The binder covered a surface of dynactin subunit p25 made up mostly of loops, where aromatic side chains lay among charged ones, together with part of an adjoining helix. The starting design was a 64-residue minibinder with three helices. All structures and binding effects described here were computed, and only experiments could confirm them.

Target sequence: MATLARLSRRILPRTLSNLRLVRAFSAKAAQSAEQPAPPATTIRESADRVKWDYRGQRKIIPLGQWAPKIAVDAYVAPNVVLAGQVVVYDGASVWNGAVLRGDLNKITVGFCSNVQERCVIHAAWSSPTGLPAETSIERFVTIGAYTLLRSCTIEPECIIGQHSILMEGSLVETHSILEAGSVVPPGRRIPSGELWAGNPAKFVRTLTHEETLEIPKLAVAINDLSKSYFSEFLPYSTVYLEVEKMKSSLGISI

Starting binder sequence: DEREEVYRELIRRVRRMSRRGELSVSETVFAAFVLRKYRDGREPEMDEKTRRWAEEVIERVIAQ

Modelled complex:
């Protein structure tokens, strides 16, 4: 039996013979945090006509040498405030009225992660756990509306319910769900695959395998919704209704 | 040209692997995104942990 490696070389040997392609993609991604051009909400057309540019309606606030960086394929809605050390990576979305303050430490929003409306994200000067006080939102994370994050780490494929508060040094591990209105005390760890709720947040139950599979589907659906908003610049498209149905089917408010 | 040919072959593999359940939803979406960036001659902007994860996913696609 021919190996897949041999068949791969037979079909596309010269274009795919080298895994350096993967390394080139990955290595250059690490350098994408370099600072963008100064923020501007400038209208260069006639004085009586305003062109919609989602970047022109945001408040991108540099702090000394640090300016927020928005990746080319990221979505940042109108009325968002980004200040200082903020990186919004490819495929990420930041929704209306959110405030990301990287004035003391760095904030990152990872691939296909969604910071929904009016979230407030901050990175404090220091963490009570001794870990870096950065706020890290990793890939395929959904942060529900009106949530406050401060110097916490959210690992891949998590859902944070709306109106939640995550305090300094807290950690949400992969495939975990935090119910709406939850408060995670400083330094608290939410173990992988668990559902937590309350103030203070406490273990409720272990997620089923099916629930963990739905987490990235929700993140993808919200990302698709952002693309619709980018083209139409209208809230509440039919895609929005589909996303709301998915949130309801998971039994959580986000 | 060469990038387009590579893209078409690898995206076909991604679709096949996804249908067979060999890639998760997140792996499928991510691989498709990275391959489009490659096709367009652009570099994906991602954090270091996602980059390491990307290497693992793309290696599985290439080995197919």
């Amino acid at each position: 039996m021919a190996t897949l490696a041999r068949l791969s070389r037979r079909i596309l040997p010269r274009t795919l013979s080298n895994l350096r392609l993967v390394r080139a993609f990955s290595a250059k991604a690490a350098q994408s945090a370099e600072q963008p051009a100064p923020p501007a909400t400038t209208i260069r057309e006639s004085a009586d006509r305003v062109k919609w540019d989602y970047r022109g309606q945001r408040k991108i606030i540099p702090l000394g040498q640090w300016a927020p960086k928005i990746a080319v394929d990221a979505y940042v809605a109108p009325n968002v405030v980004l200040a200082g050390q903020v990186v919004v990576y490819d495929g990420a979305s930041v929704w209306n009225g959110a405030v990301l303050r990287g004035d003391l430490n760095k904030i990152t929003v990872g691939f296909c992660s969604n910071v929904q409306e009016r979230c407030v994200i901050h990175a404090a000067w220091s963490s009570p756990t001794g870990l870096p006080a950065e706020t890290s939102i990793e890939r395929f994370v959904t942060i529900g509306a009106y949530t406050l994050l401060r110097s916490c780490t959210i690992e891949p494929e998590c859902i944070i319910g709306q109106h939640s508060i995550l305090m300094e040094g807290s950690l949400v591990e992969t495939h975990s769900i935090l119910e709406a209105g939850s408060v995670v005390p400083p330094g608290r760890r939410i173990p992988s695959g668990e559902l937590w709720a309350g103030n203070p947040a406490k273990f409720v139950r272990t997620l089923t395998h099916e629930e963990t599979l739905e987490i990235p589907k929700l993140a993808v659906a919200i990302n698709d919704l952002s693309k619709s908003y980018f083209s139409e610049f209208l809230p509440y498209s039919t895609v929005y209704l589909e996303v709301e149905k998915m949130k309801s089917s998971l039994g959580i408010s986000i | 040209d060469e990038r387009e040919e590579v893209y078409r072959e690898l995206i076909r593999r991604v679709r096949r692997m996804s249908r067979r359940g060999e890639l998760s939803v997140s792996e499928t979406v991510f691989a498709a995104f990275v391959l489009r960036k490659y096709r367009d001659g652009r570099e994906p902007e991602m954090d270091e942990k996602t980059r390491r994860w990307a290497e693992e996913v793309i290696e599985r696609v290439i080995a197919q």

Each mutant was made from the baseline, the best design up to that point, and compared with it. Methionine in place of Phe33, in the binder's second helix, was predicted to be severely damaging. The phenylalanine had rested against target Asp73, Asp90 and Phe111, whereas methionine reached only Phe111 and the binder shifted. A broad, rigid ring probably spanned these loops in a way that a flexible chain could not.

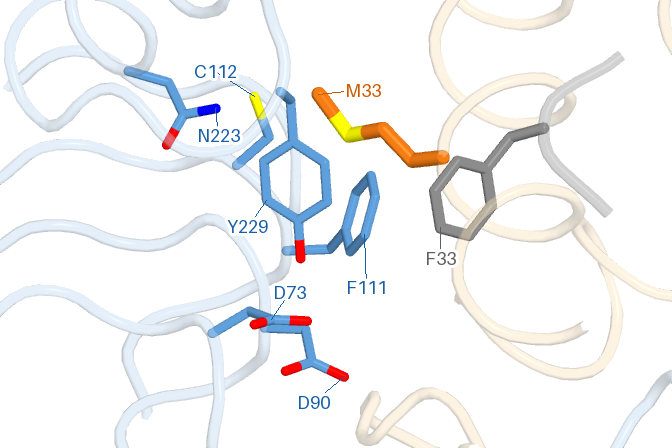
Methionine (orange) in place of binder Phe33 (gray), with target residues in blue, including Asp73, Asp90 and Phe111. Each close-up shows one of several predicted models, with close polar atoms joined by dashes; only those that persist from model to model count as bonds in the text.

Alanine in place of Glu55, in the third helix, was predicted to be neutral. The binder moved, but neither side chain held a consistent contact with the target, so the charge appeared dispensable. The edit was not retained.

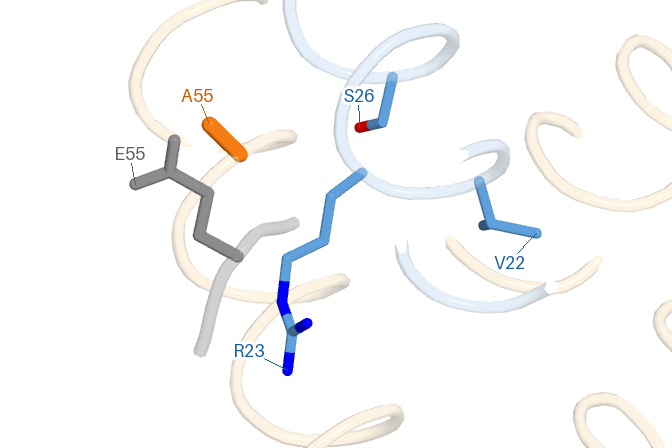
Alanine in place of binder Glu55, with target Val22, Arg23 and Ser26.

The calculation disfavored methionine in place of Ser26, in the second helix. Serine had lain against target Phe140 and formed a hydrogen bond with Glu157. Methionine touched both and reached target Pro216, while binder Met46 gained contact with target Phe111, but the hydrogen bond was gone. The added packing apparently did not compensate for losing a small, well-placed hydroxyl group.

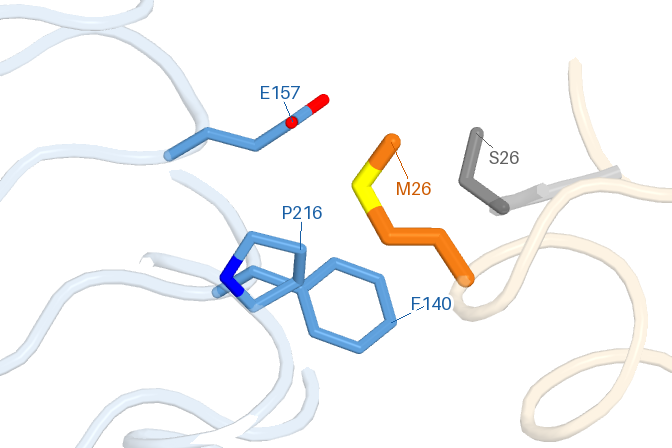
Methionine in place of binder Ser26, with target Phe140, Glu157 and Pro216.

Methionine in place of Glu55 left predicted binding essentially unchanged. The new side chain only grazed target Thr3, which suggested that even a long hydrophobic residue found little to bury here. The baseline kept its glutamate.

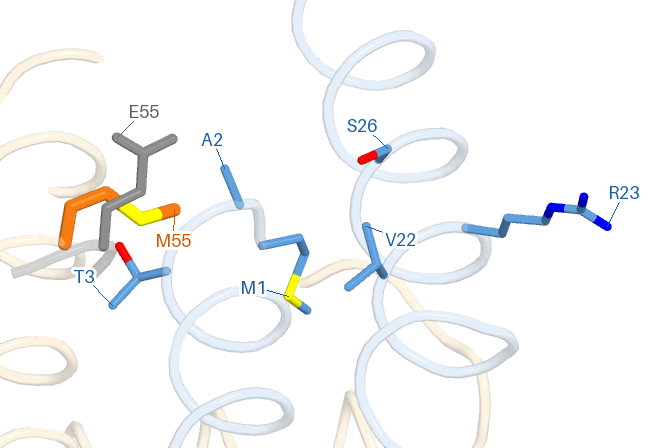
Methionine in place of binder Glu55, with target residues including Thr3, Val22 and Arg23.

Tyrosine in place of Ser26 was predicted to impair binding greatly. The mutant could not be placed reliably on the target, so its contacts could not be interpreted. Tyrosine has a hydroxyl group, but carries it much farther from the backbone than serine does. Together with the methionine result, this suggested that the site beside target Phe140 and Glu157 suited a short hydrogen-bond donor.

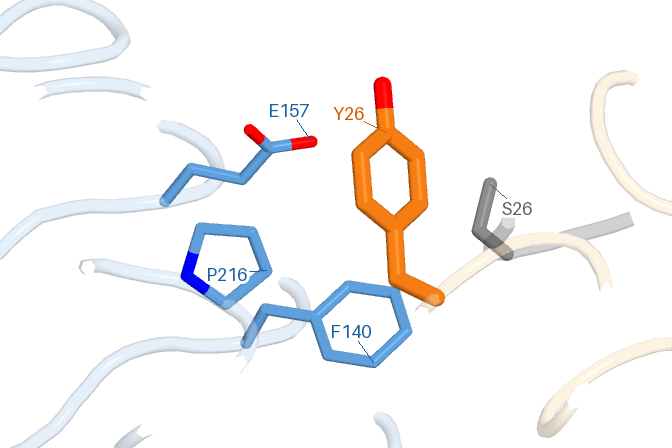
Tyrosine in place of binder Ser26, with target Phe140, Glu157 and Pro216.

Aspartate in place of Glu45, in the loop between the second and third helices, was predicted to be tolerated without benefit and was not kept. It preserved the contact with target Ala71 and the backbone hydrogen bonds to Asp90, added packing against Tyr89, and no longer held a negative charge close to Asp90. Binder Ile62 also met target Leu12. The unchanged backbone bonds may have mattered more than these differences.

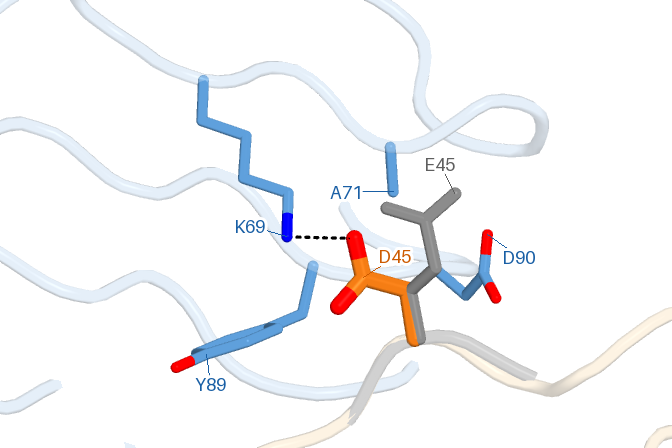
Aspartate in place of binder Glu45, with the old binder overlaid on the new pose beside target Lys69, Ala71, Tyr89 and Asp90.

Threonine in place of Lys49, in the third helix, was predicted to be deleterious. Lysine had packed against target Glu138 and formed a salt bridge with it. The short, uncharged threonine only brushed Glu138 and Arg139, and the binder adopted a different pose, so the charge pair probably helped to position this helix.

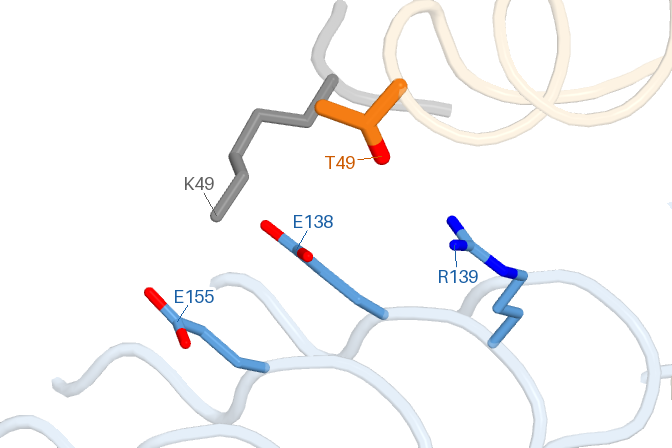
Threonine in place of binder Lys49, with target Glu138, Arg139 and Glu155.

Leucine in place of Glu9, in the first helix, was neither favored nor disfavored by the calculation and was set aside. Neither residue engaged the target persistently, which presumably left the added hydrophobic surface without a partner.

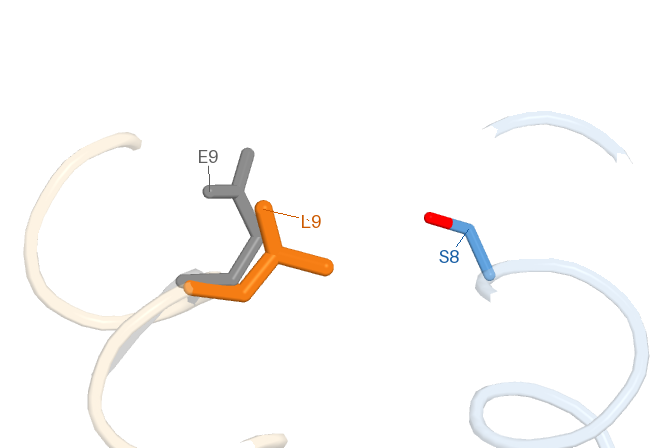
Leucine in place of binder Glu9, with the old binder overlaid on the new pose and target Ser8 shown.

The mutant with valine in place of Glu45 was predicted to be neutral, and the baseline stayed the same. Like aspartate, valine contacted target Ala71 and Tyr89 and retained the backbone hydrogen bonds to Asp90. Removing the charge altogether brought no clear gain, supporting the view that this position acted mainly through its backbone.

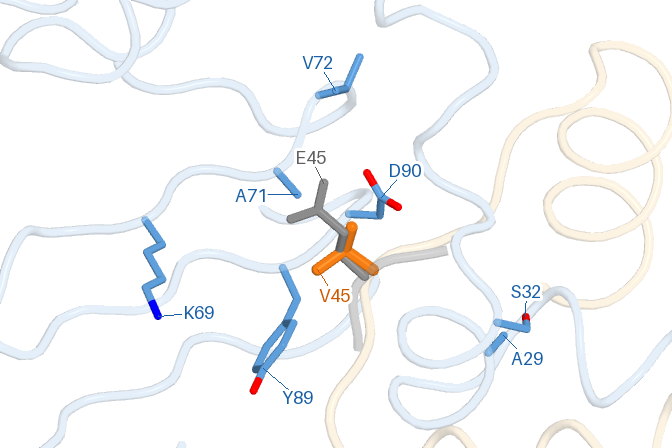
Valine in place of binder Glu45, with target residues including Ala71, Tyr89 and Asp90.

Isoleucine in place of Arg51, in the third helix, was predicted to be tolerated but was not adopted. Neither side chain had a stable partner on the target. A shift of the binder brought its Met46 against target Phe111, with no evident net benefit.

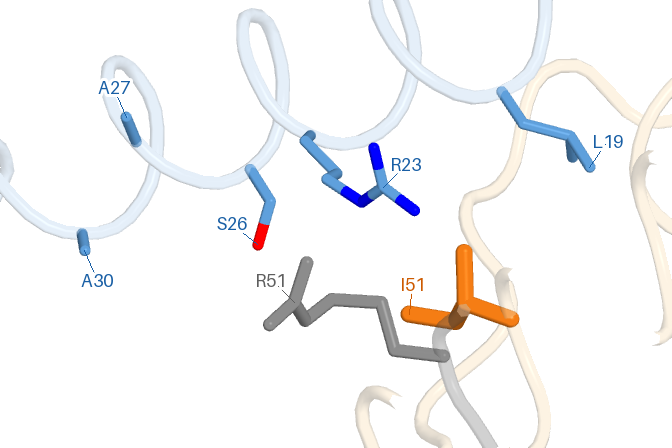
Isoleucine in place of binder Arg51, with target residues including Leu19, Arg23 and Ala27.

Methionine in place of Asp47, in the binder's loop, was predicted to impair binding. It kept the contact with target Tyr89 and added Glu138. As the pose shifted, binder Glu2 formed a salt bridge with target Arg14, binder Glu9 and Ile62 met target Ile11 and Thr15, respectively, and binder Tyr38 left target Phe25. These contacts did not explain the decline. Aspartate often stabilizes the start of a following helix, and such a role may have been lost.

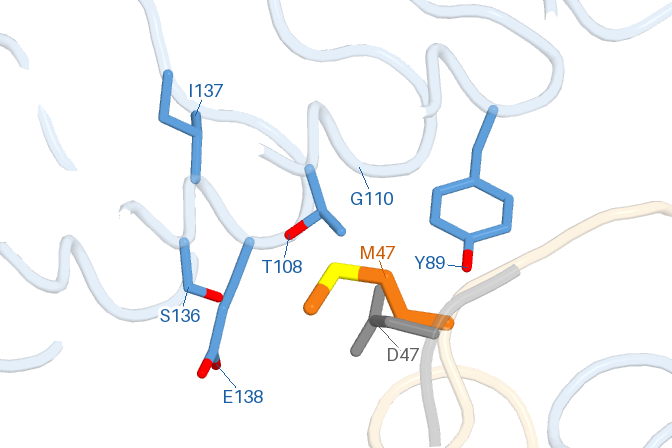
Methionine in place of binder Asp47, with target residues including Tyr89, Gly110 and Glu138.

Leucine in place of Glu59, in the third helix, made no appreciable difference to predicted binding. This position lacked a lasting target contact before and after the edit, and the starting design remained the baseline.

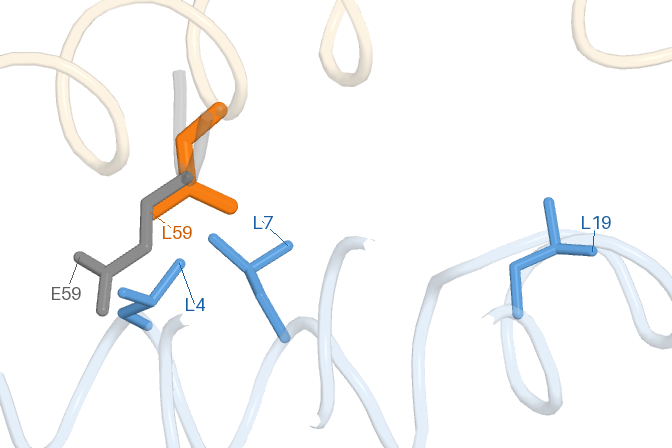
Leucine in place of binder Glu59, with target Leu4, Leu7 and Leu19.

Phenylalanine in place of Met46, in the binder's loop, was predicted to improve binding, and this mutant became the baseline. Methionine had only skimmed target Tyr89, whereas the ring settled against Asp90 and Phe111, the patch also used by binder Phe33. Elsewhere, binder Glu45 gained a hydrogen bond to the backbone of target Val72, binder Arg51 met target Ala29, and binder Tyr38 lost target Phe25. Fuller packing around Phe111 was a plausible cause, although the accompanying adjustments may have contributed.

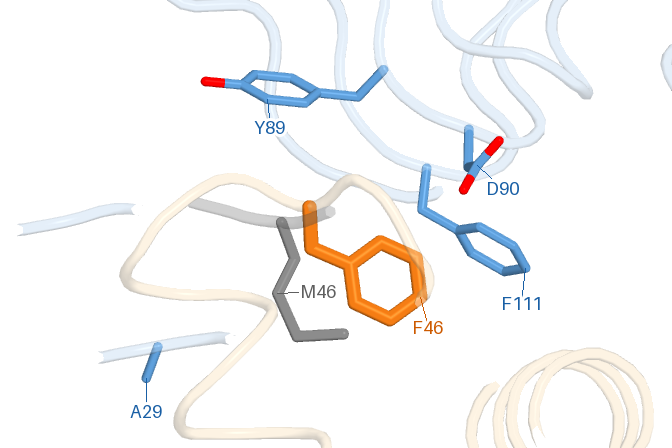
Phenylalanine in place of binder Met46, with target Ala29, Tyr89, Asp90 and Phe111.

Phenylalanine in place of Trp53, in the third helix, was strongly disfavored by the calculation. Tryptophan had covered both Arg139 and Phe140 of the target, but the smaller ring retained only Arg139. The contact between binder Arg51 and target Ala29 also disappeared. Aromatic character alone seemed insufficient, probably because reaching both target residues required the larger indole.

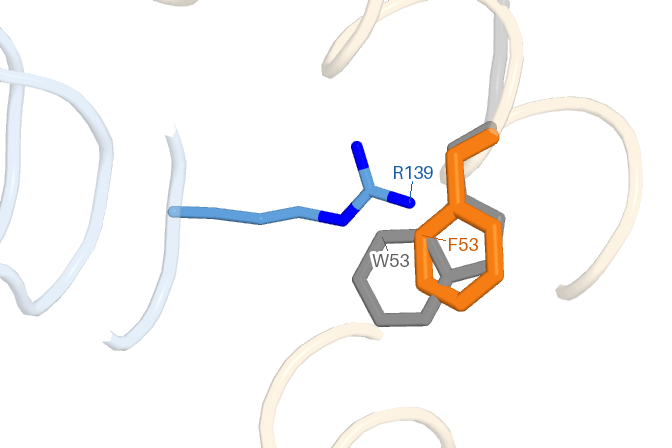
Phenylalanine in place of binder Trp53, with the old binder overlaid on the new pose beside target Arg139.

Valine in place of Phe30, in the second helix, was predicted to be beneficial and joined Phe46 in the baseline. Valine still touched target Phe111. In the shifted pose, neighboring binder Val29 gained packing against target Phe111 and Phe140, as did binder Glu45 against target Asp90. Binder Val34, Tyr38 and Phe46 lost contact with target Phe25, Leu21 and Asp90, respectively. The smaller side chain may have let the helix sit more snugly on the two target rings, outweighing those losses.

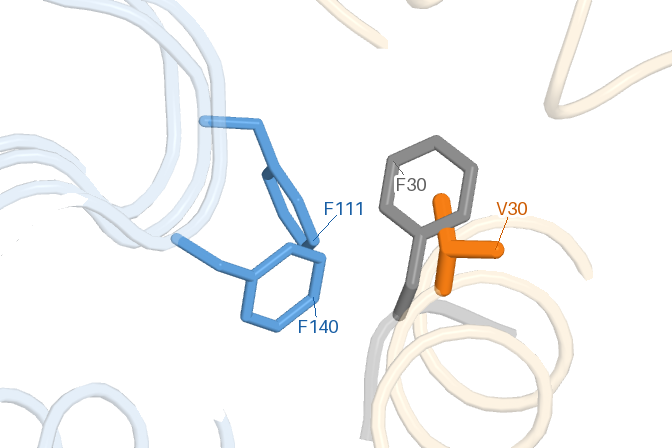
Valine in place of binder Phe30, with target Phe111 and Phe140.

Methionine in place of Glu43, in the binder's loop, was predicted to be neutral and was not carried forward. A marginal contact with target Asp90 gave way to packing against target Phe25 and Lys28. Contacts with this N-terminal region thus appeared to add little.

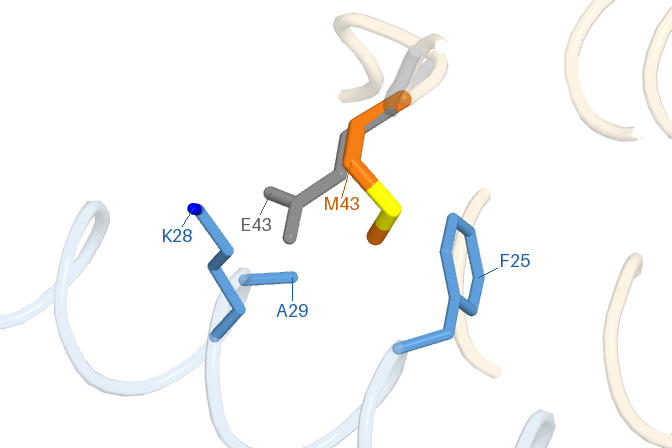
Methionine in place of binder Glu43, with target Phe25, Lys28 and Ala29.

Asparagine in place of Glu2, in the first helix, was predicted to be tolerated, with no gain over the baseline. Glutamate had held no regular contact, and asparagine made only a glancing one with target Arg14, probably too slight to matter. The edit was dropped.

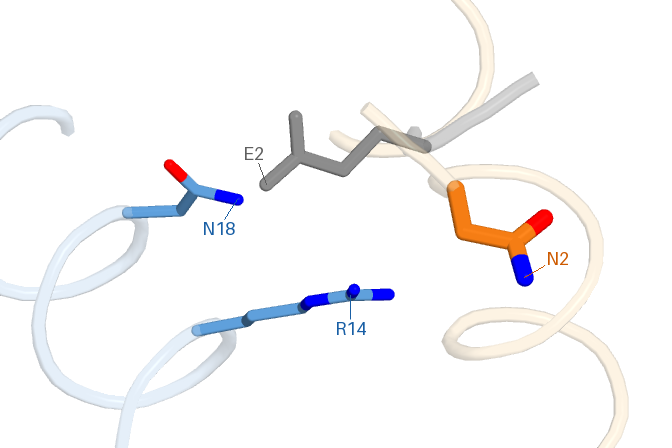
Asparagine in place of binder Glu2, with target Arg14 and Asn18.

The best design overall carried phenylalanine in place of Met46 and valine in place of Phe30. The calculation strongly favored it over the starting design, and its interface was predicted with confidence.

Final binder sequence: DEREEVYRELIRRVRRMSRRGELSVSETVVAAFVLRKYRDGREPEFDEKTRRWAEEVIERVIAQ

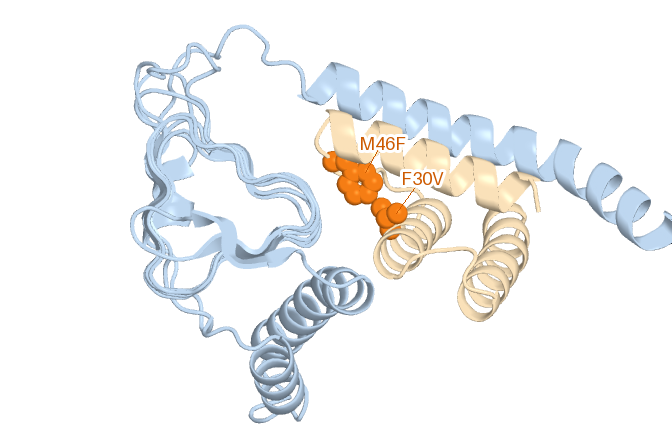
The whole final complex, with the target in pale blue, the binder in pale orange and the edited side chains, Val30 and Phe46, as orange spheres.

Taken together, the predictions favored a binder that covered target Phe111 and Phe140 with hydrophobic side chains of well-matched size. On the binder, this meant phenylalanine at positions 33 and 46, tryptophan at 53 to span target Arg139 and Phe140, and a compact valine at 30 beside Val29, although Val30 was examined only in the presence of Phe46. Around this core, the favored design paired binder Ser26 with target Glu157 and binder Lys49 with target Glu138. It also retained a salt bridge from binder Lys37 to target Asp73, which no edit tested. Binder position 45 supplied backbone hydrogen bonds to target Asp90 and accepted glutamate, aspartate or valine.

The predictions argued against bulky residues at binder position 26, giving up the ring at 33, shrinking the ring at 53, removing the long, positive side chain at 49, and exchanging Asp47 for methionine. Hydrophobic replacements at peripheral positions 9, 43, 51, 55 and 59 offered no computed advantage. A close fit on the central aromatic patch, with its flanking polar pairs intact, appeared to count for more than simply touching more of the target.